The target is a DNA methylase.

Target sequence: MSSGKGMGGHQSHASRTTTWLTPPAILRALGDFDLDPCGYPGWPTATRMICLPDDGLAADWAGRVWLNPPYGLAQWAWLAKLAAHGHGTALIFARTETRGFVNEVWGKADALFFLHGRIHFHRPGGERAQANAGAPSVLVAYGPQDVAVLAECSLAGTFIQLNRARRAAA

Starting binder: EDDDDDDDYYDNQFLRALVRLYKNGDEEGFASQFEDYKKDHPNSYFYYYSPETFKNSPLGRYLIRLVLERQ

Predicted starting complex, target first:
């Protein structure tokens, strides 16, 4: 299998679903959140939860936001709103070269925290996934409180504070 | 990593087709393509949208703009 596509090129463990739930240990390390606009019923992550079919992107956001957005191109709409909101933390895969990551993270975020190792997301039934996620994960902070939390948190990872003067685009 | 690329590929192809139909004013083609994608991807976040609600949603507006800016 020299091409790297695997069996038939259509097998994707994480690719078509956002049902992988935030590990509670990550949330415990980051403190309390006021709003999760992209939440899952029965898996508490914040004081206020907006879950499908209610549209968290259409809602007004207030307070400190936790964001575990749907994977794929849609995630960038969520990060764009988080960046404009200016107070919160997102958990996404570290696809650092993609246009969305360049625009919404490199171009707008205040800090990154690259988690060491691969995380084991939880399934909707609460059980831990048998395998870790297939890609590295990064926490993305918008706003000074969230930067400070990432800088001081107990998670195993590498903290990077961003200098926006070094961005390639406006 | 290959799985992530495959997902980006299919999402990109779908959105490019939708944007082309959107630009051409082909409302029937847009609706048909959108509904066909939902059938092939029943666990996607698009499931909760109709073609009309998607076009007018914050998500739909963002994704259409994103694809138009790539051209």
């Amino acid at each position: 299998m020299s091409s790297g596509k695997g069996m038939g090129g259509h097998q994707s463990h994480a690719s078509r679903t956002t049902t992988w739930l935030t590990p509670p240990a990550i949330l415990r390390a980051l403190g309390d959140f006021d709003l999760d606009p992209c939440g899952y019923p029965g898996w508490p992550t914040a004081t206020r939860m907006i879950c499908l079919p209610d549209d968290g992107l259409a809602a007004d956001w207030a307070g400190r936001v936790w964001l575990n957005p749907p994977y794929g191109l849609a995630q960038w709409a969520w990060l764009a709103k988080l960046a404009a909101h200016g107070h919160g933390t997102a958990l996404i895969f570290a696809r650092t070269e993609t246009r969305g990551f360049v625009n919404e993270v490199w171009g707008k975020a205040d800090a990154l925290f690259f988690l060491h190792g691969r995380i084991h997301f939880h399934r909707p039934g609460g059980e831990r996934a048998q395998a870790n996620a297939g890609a590295p994960s990064v926490l993305v902070a918008y706003g000074p409180q969230d930067v400070a939390v990432l800088a001081e948190c107990s998670l195993a990872g590498t903290f990077i504070q961003l200098n926006r003067a070094r961005r390639a685009a406006a | 990593e290959d799985d992530d690329d495959d997902d980006d590929y299919y999402d990109n192809q779908f959105l490019r087709a939708l944007v082309r139909l959107y630009k051409n004013g082909d409302e029937e083609g847009f609706a048909s393509q959108f509904e066909d994608y939902k059938k092939d991807h029943p666990n996607s976040y698009f499931y909760y949208y109709s073609p009309e609600t998607f076009k007018n949603s914050p998500l739909g507006r963002y994704l259409i703009r994103l694809v138009l800016e790539r051209q």

All the complexes described here are computed, and every effect on binding is judged from those predictions rather than measured.

The first step combines E1D, D3A and Y45W in the binder's loops. E1 only grazes the target and D3 has no steady partner, while Y45 rests against target P70 and A74. Incorporating these swaps is predicted to leave affinity about the same, so the parent sequence, the best design so far, stays. W45 also reaches target C38, L52 and W78, but the binder sits differently, and the broader contact brings no net gain.

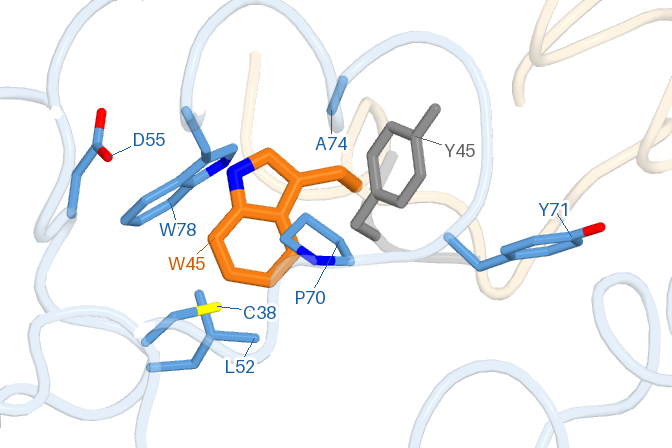
Y45W near target L52, P70, A74 and W78, with the old side chain gray, the new one orange and target residues blue. Dashes in these pictures mark polar contacts in a single prediction; the text goes by what most predictions agree on, which may be fewer bonds.

Next come the loop swaps D2L, D3T and D7M. Only D7 is engaged, forming a salt bridge with target R16 and lying against Y71. The predicted call is little change, and the parent sequence stands. In a shifted pose, L2 meets target R99 and V102, and M7 meets L73. These new contacts may offset the lost charge pair.

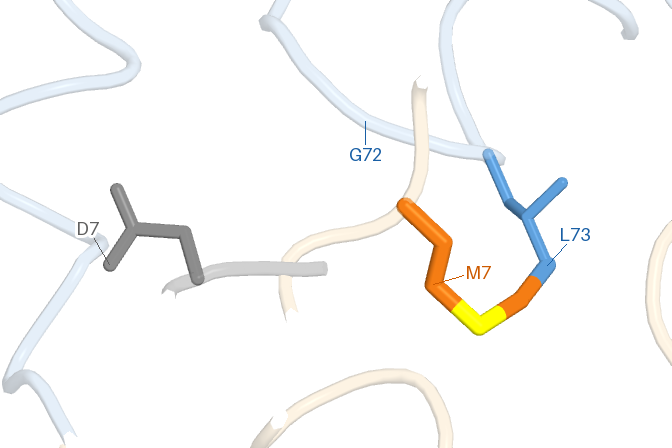
D7M near target G72 and L73, with the old binder laid onto the new pose.

D3F, D11E and L63Q follow. D3 is free, D11 in helix 1 brushes target G72 and L73, and L63 in helix 4 leans on L73. For this binder, predicted association is on par with the parent sequence, which is kept. E11 lies against target L73 and Q63 hydrogen-bonds to its backbone. Binder Y62 loses a hydrogen bond to the target's W76 backbone, hinting that this bond is dispensable.

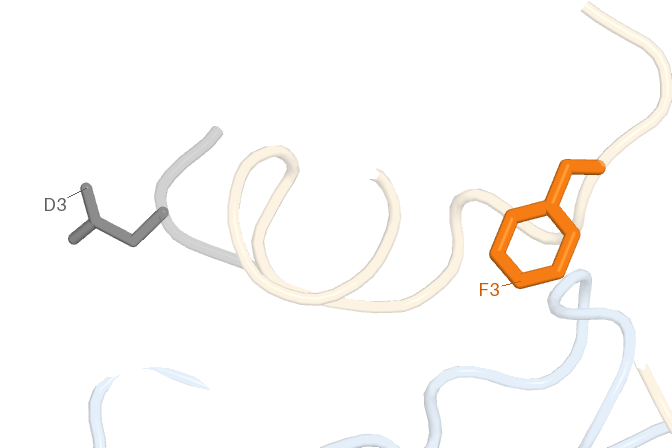
D3F, with the old binder laid onto the new pose and no target residue close enough to draw.

The next step makes L15Y, Y62H and R70V. L15 skims target L73, and R70 lies against the like-charged R99. Y62, in helix 4, covers target W76, A77 and A80 and hydrogen-bonds to E104 and the W76 backbone. Incorporating the three is expected to reduce affinity sharply, and they are dropped. No reliable complex emerges. A smaller, more polar histidine may suit that hydrophobic patch poorly, though the other swaps could contribute.

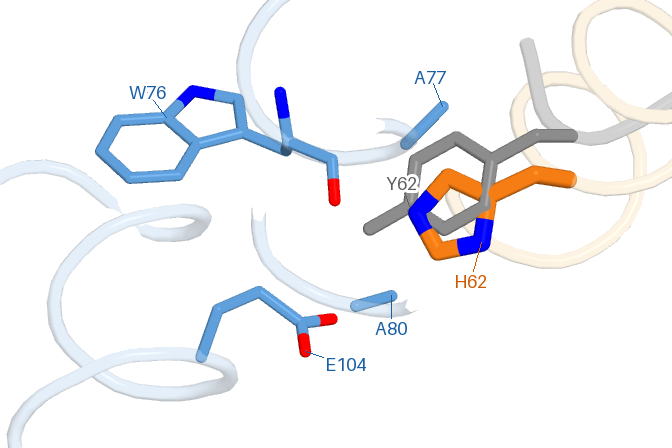
Y62H beside target W76, A77, A80 and E104.

Y62I alone replaces the same ring over target W76, A77 and A80. The predicted call is much weaker binding, so the parent sequence stays. Again the binder finds no convincing placement. Isoleucine is hydrophobic, but its short, branched shape probably cannot cover the patch as a flat ring does.

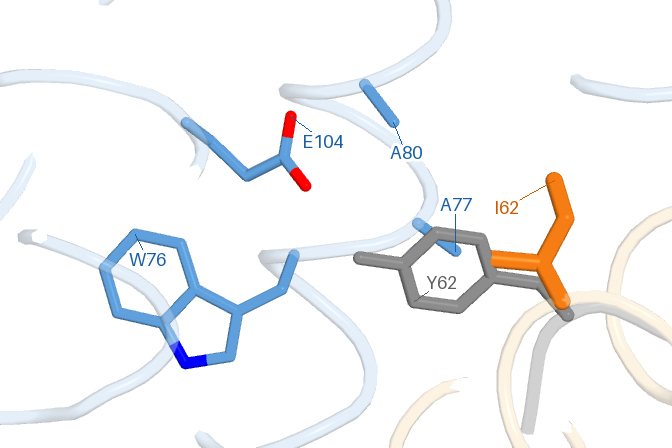
Y62I beside target W76, A77, A80 and E104.

D3L, L59E and Y62F change the free D3, the ring over target W76, and L59, which nestles against target L57 and A74 from helix 4. Predicted association is strongly disfavored relative to the parent sequence, and the swaps are discarded. With no dependable pose the cause is uncertain, but burying a charged glutamate between leucine and alanine would be costly.

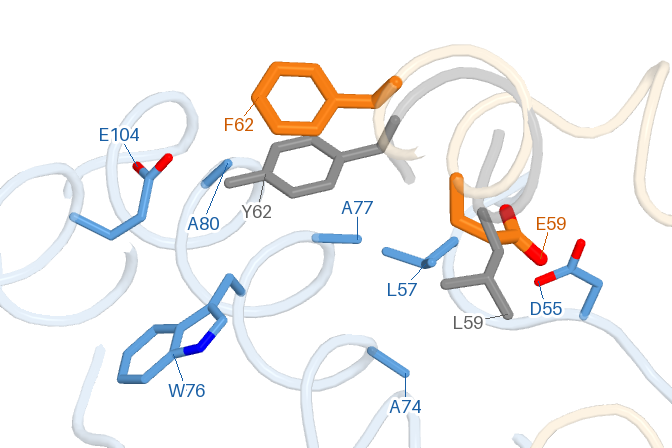
Y62F and L59E laid onto the earlier design's pose, near target L57, A74, W76 and A77.

D11S shortens a side chain that only brushes target G72 and L73. Incorporating it is predicted to make little difference, and it is not kept. S11 has no steady contact, and binder D7 switches its salt bridge from target R16 to R95. The acidic loop seems able to trade partners cheaply.

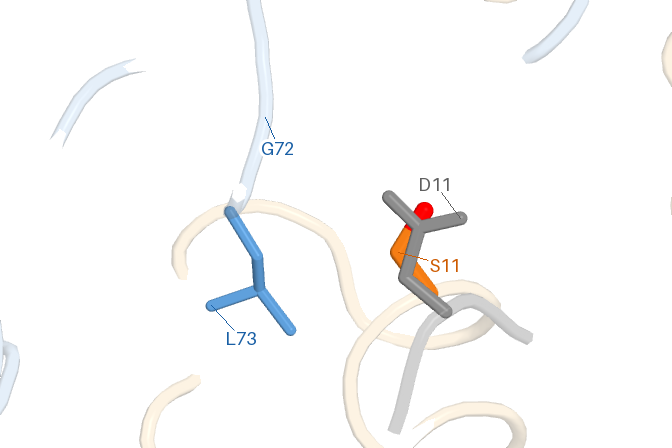
D11S near target G72 and L73.

D2P, D11N and Y45H alter the free D2, the lightly engaged D11, and the ring against target P70 and A74. The predicted call is about equal binding, leaving the parent sequence in place. H45 merely grazes target A74, and binder D5 and D7 lose their salt bridges. New contacts, including binder Y49's hydrogen bond to target D55, may compensate.

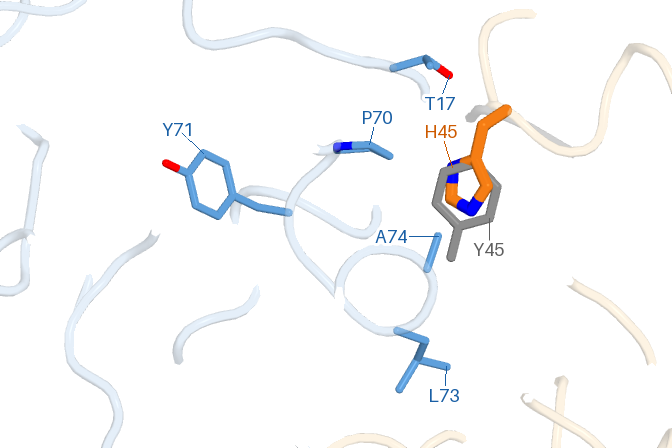
Y45H near target P70, Y71 and A74.

Y62F now comes alone, removing the hydroxyl from the residue that covers target W76 and hydrogen-bonds to E104. For the binder carrying it, predicted association is strongly favored, and this becomes the parent sequence. F62 keeps target W76 and A77 without either hydrogen bond, and binder L66 settles against target L73, while D5 and D7 lose their salt bridges. The ring appears to be what matters, and losing the hydroxyl may let helix 4 seat better. This also points to L59E as the likelier problem in the earlier combination.

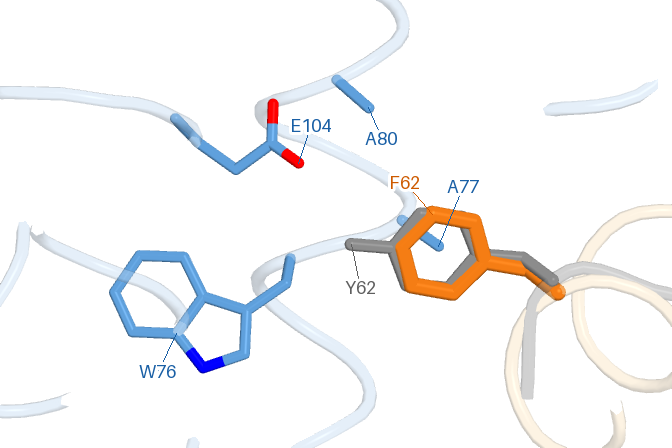
Y62F beside target W76, A77, A80 and E104.

D4Q, L59F and R70D are tried next. D4 now lacks a steady partner, L59 still meets target L57 and A74, and R70 adjoins target R99. Incorporating them is expected to lower affinity greatly, so they are set aside. No trustworthy pose results, even though aspartate should complement R99. Phenylalanine may be too bulky at 59, but this step does not isolate it.

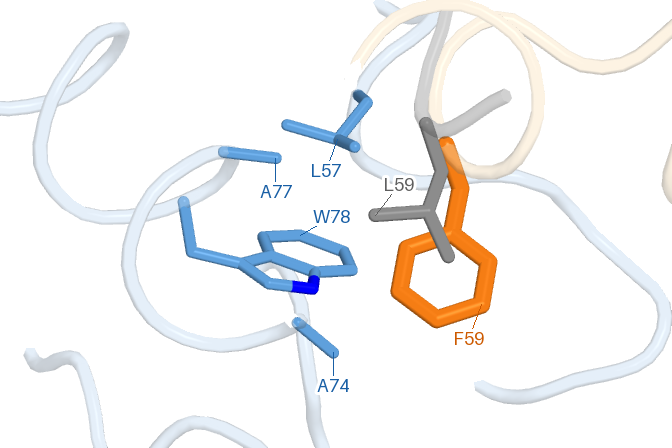
L59F among target L57, A74, A77 and W78.

L59V alone trims the side chain against target L57 and A74. The predicted call is far weaker binding, and leucine stays. V59 touches the same two residues, but the pose shifts and binder Y48 loses target P53. Valine is probably too short to fill the space at the same binder position.

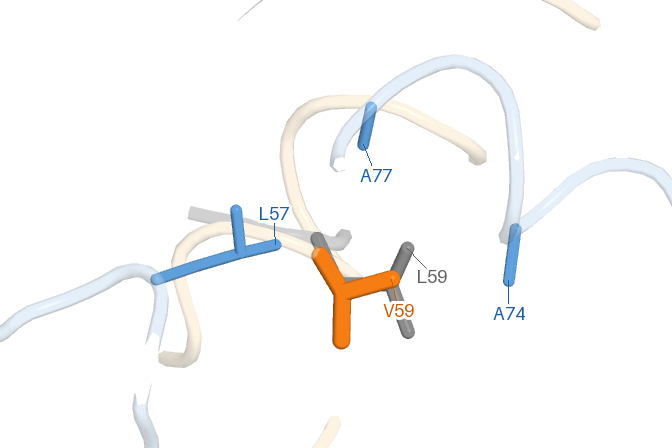
L59V beside target L57, A74 and A77.

Y10R, F62I and L63F change a loop residue without steady contacts, the ring on target W76 and A77, and the leucine on target L73. Predicted association is heavily disfavored, so the parent sequence holds. The complex cannot be placed with confidence. Isoleucine at 62 was damaging by itself and may suffice to explain this.

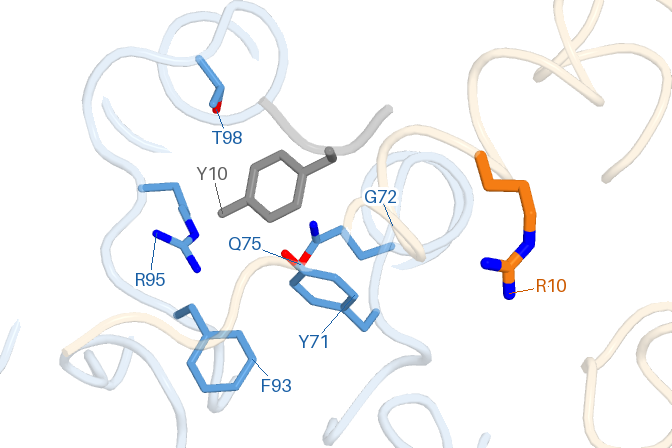
Y10R laid onto the earlier design's pose, near target Y71, G72, R95 and T98.

E1H, N43E and Y47V all fall in loops, and of the old residues only N43 engages the target, at H10. Incorporating them is predicted to boost affinity, and all three enter the parent sequence. E43 just grazes target T17, and H1 and V47 have no steady partners, so their own contacts do not explain the gain. It may be indirect: binder D7 now hydrogen-bonds to target Y71 and forms a salt bridge with R95.

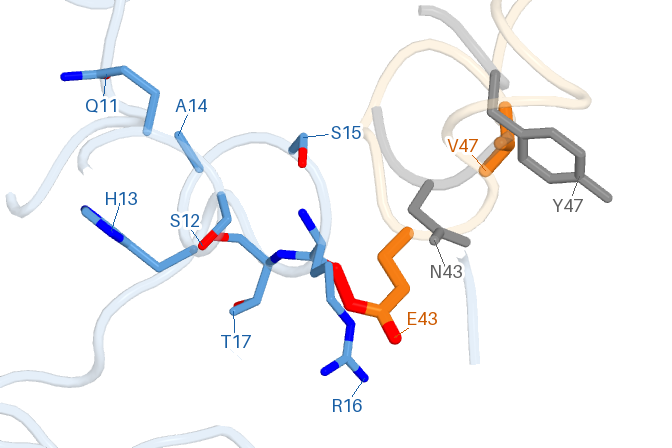
N43E and Y47V near the target stretch from Q11 to T17.

D8E lengthens a loop residue that only skims target G72. The predicted call is a large loss of binding, so aspartate stays. In a shifted pose, E8 lightly touches target L73 and W76. Such faint contacts do not account for the size of the loss.

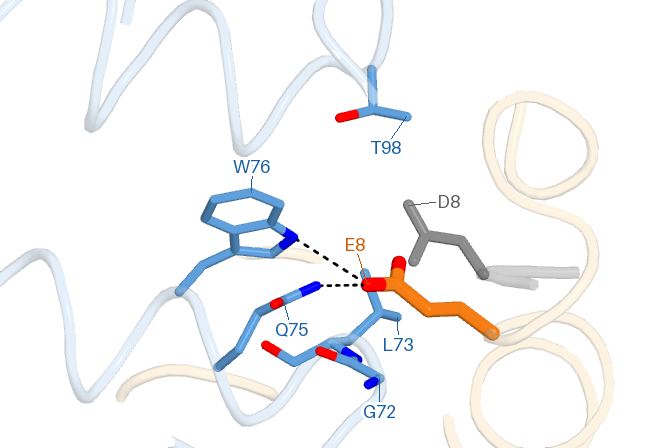
D8E near target G72, L73, Q75 and W76.

D3T, Y48F and L66F alter the free D3, the loop ring against target L52 and P53, and the helix 4 leucine against target L73. Predicted association is favored over the parent sequence, and all three are carried forward. T3 stays free and F48 keeps the same partners. F66 spreads across target W76, R99 and G100, with a backbone hydrogen bond to R99. Binder D8 takes over the target R95 salt bridge from D7, and Y9 gains target Y71 and G72. The larger ring at 66 plausibly helps, though it is not tested alone.

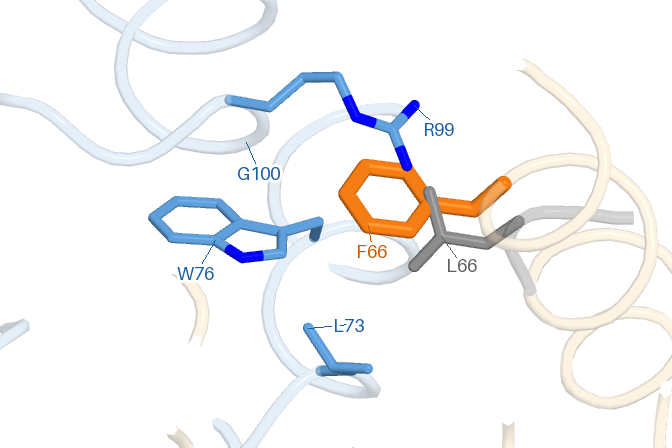
L66F among target L73, W76, R99 and G100.

D2L, D7L and N12R replace two currently unengaged aspartates and a helix 1 asparagine lying against target L73. Incorporating them is expected to cut affinity substantially, and they are dropped. L7 reaches target Y71 and R12 keeps L73, but binder D8 loses its salt bridge and Y9 loses target Y71 and G72. Making the loop less acidic may unsettle it beside target R95.

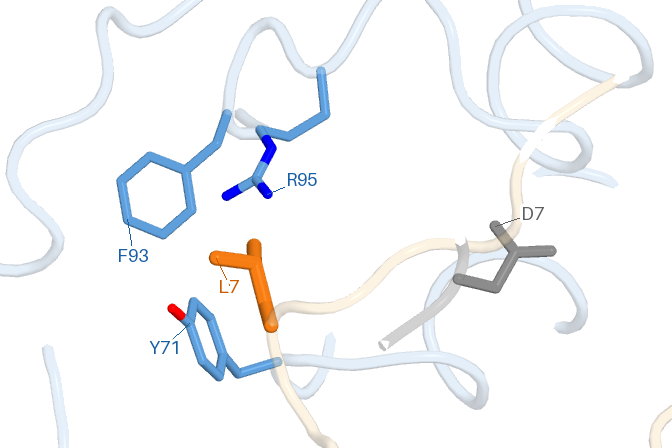
D7L near target Y71, F93 and R95, with the old binder laid onto the new pose.

D7Q, D8E and F66M change the free D7, the salt-bridge partner of target R95, and the ring across target W76, R99 and G100. The predicted call is reduced binding, so the parent sequence stays. The binder adopts a different pose, with Q7 against target Y71, E8 hydrogen-bonded to W76 and M66 against L73. Giving up the salt bridge and the broad ring contact probably outweighs these additions.

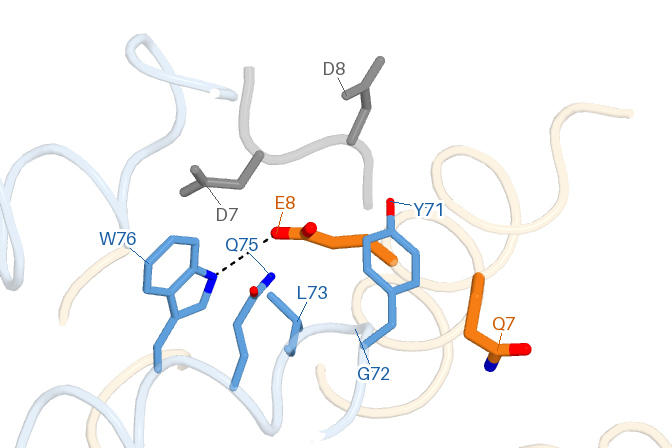
D8E and D7Q near target Y71, G72, L73 and W76, with the old binder laid onto the new pose.

The best design carries E1H, D3T, N43E, Y47V, Y48F, Y62F and L66F. It has a confidently modelled interface and is predicted to bind far better than the start.

Final binder: HDTDDDDDYYDNQFLRALVRLYKNGDEEGFASQFEDYKKDHPESYFVFYSPETFKNSPLGRFLIRFVLERQ

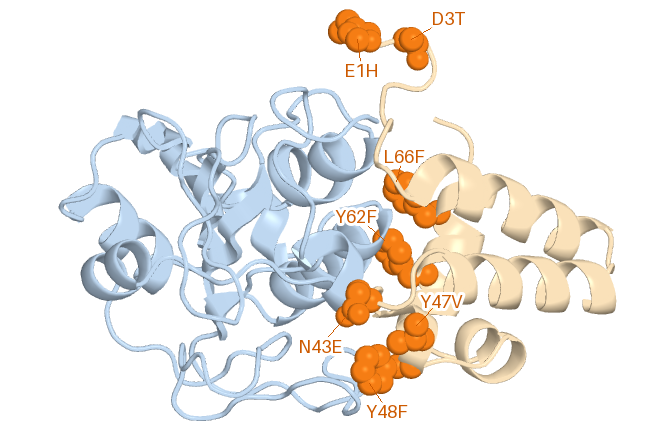
The final complex, with the target pale blue, the binder pale orange and side chains that differ from the start as orange spheres.

The predictions favor a hydrophobic face on binder helix 4. Position 59 wants leucine against target L57 and A74, and position 62 wants phenylalanine over W76 and A77. Phenylalanine at 66, reaching target W76, R99 and G100, is also favored, on less direct evidence.

Around this core, binder Y9, Y10, D11, N12, L15 and L63 surround the target's Y71 to L73 stretch, and D8 pairs with target R95. Binder F48 covers target L52 and P53, while position 45, by P70 and A74, appears to accept several kinds of ring.

The predictions disfavor valine at 59, isoleucine at 62 and glutamate at 8, each damaging alone. Charge or extra bulk at 59 and histidine at 62 are suspect too, though seen only in combinations. Salt bridges from the acidic loop come and go, so the fit of helix 4 looks the more dependable thing to design around.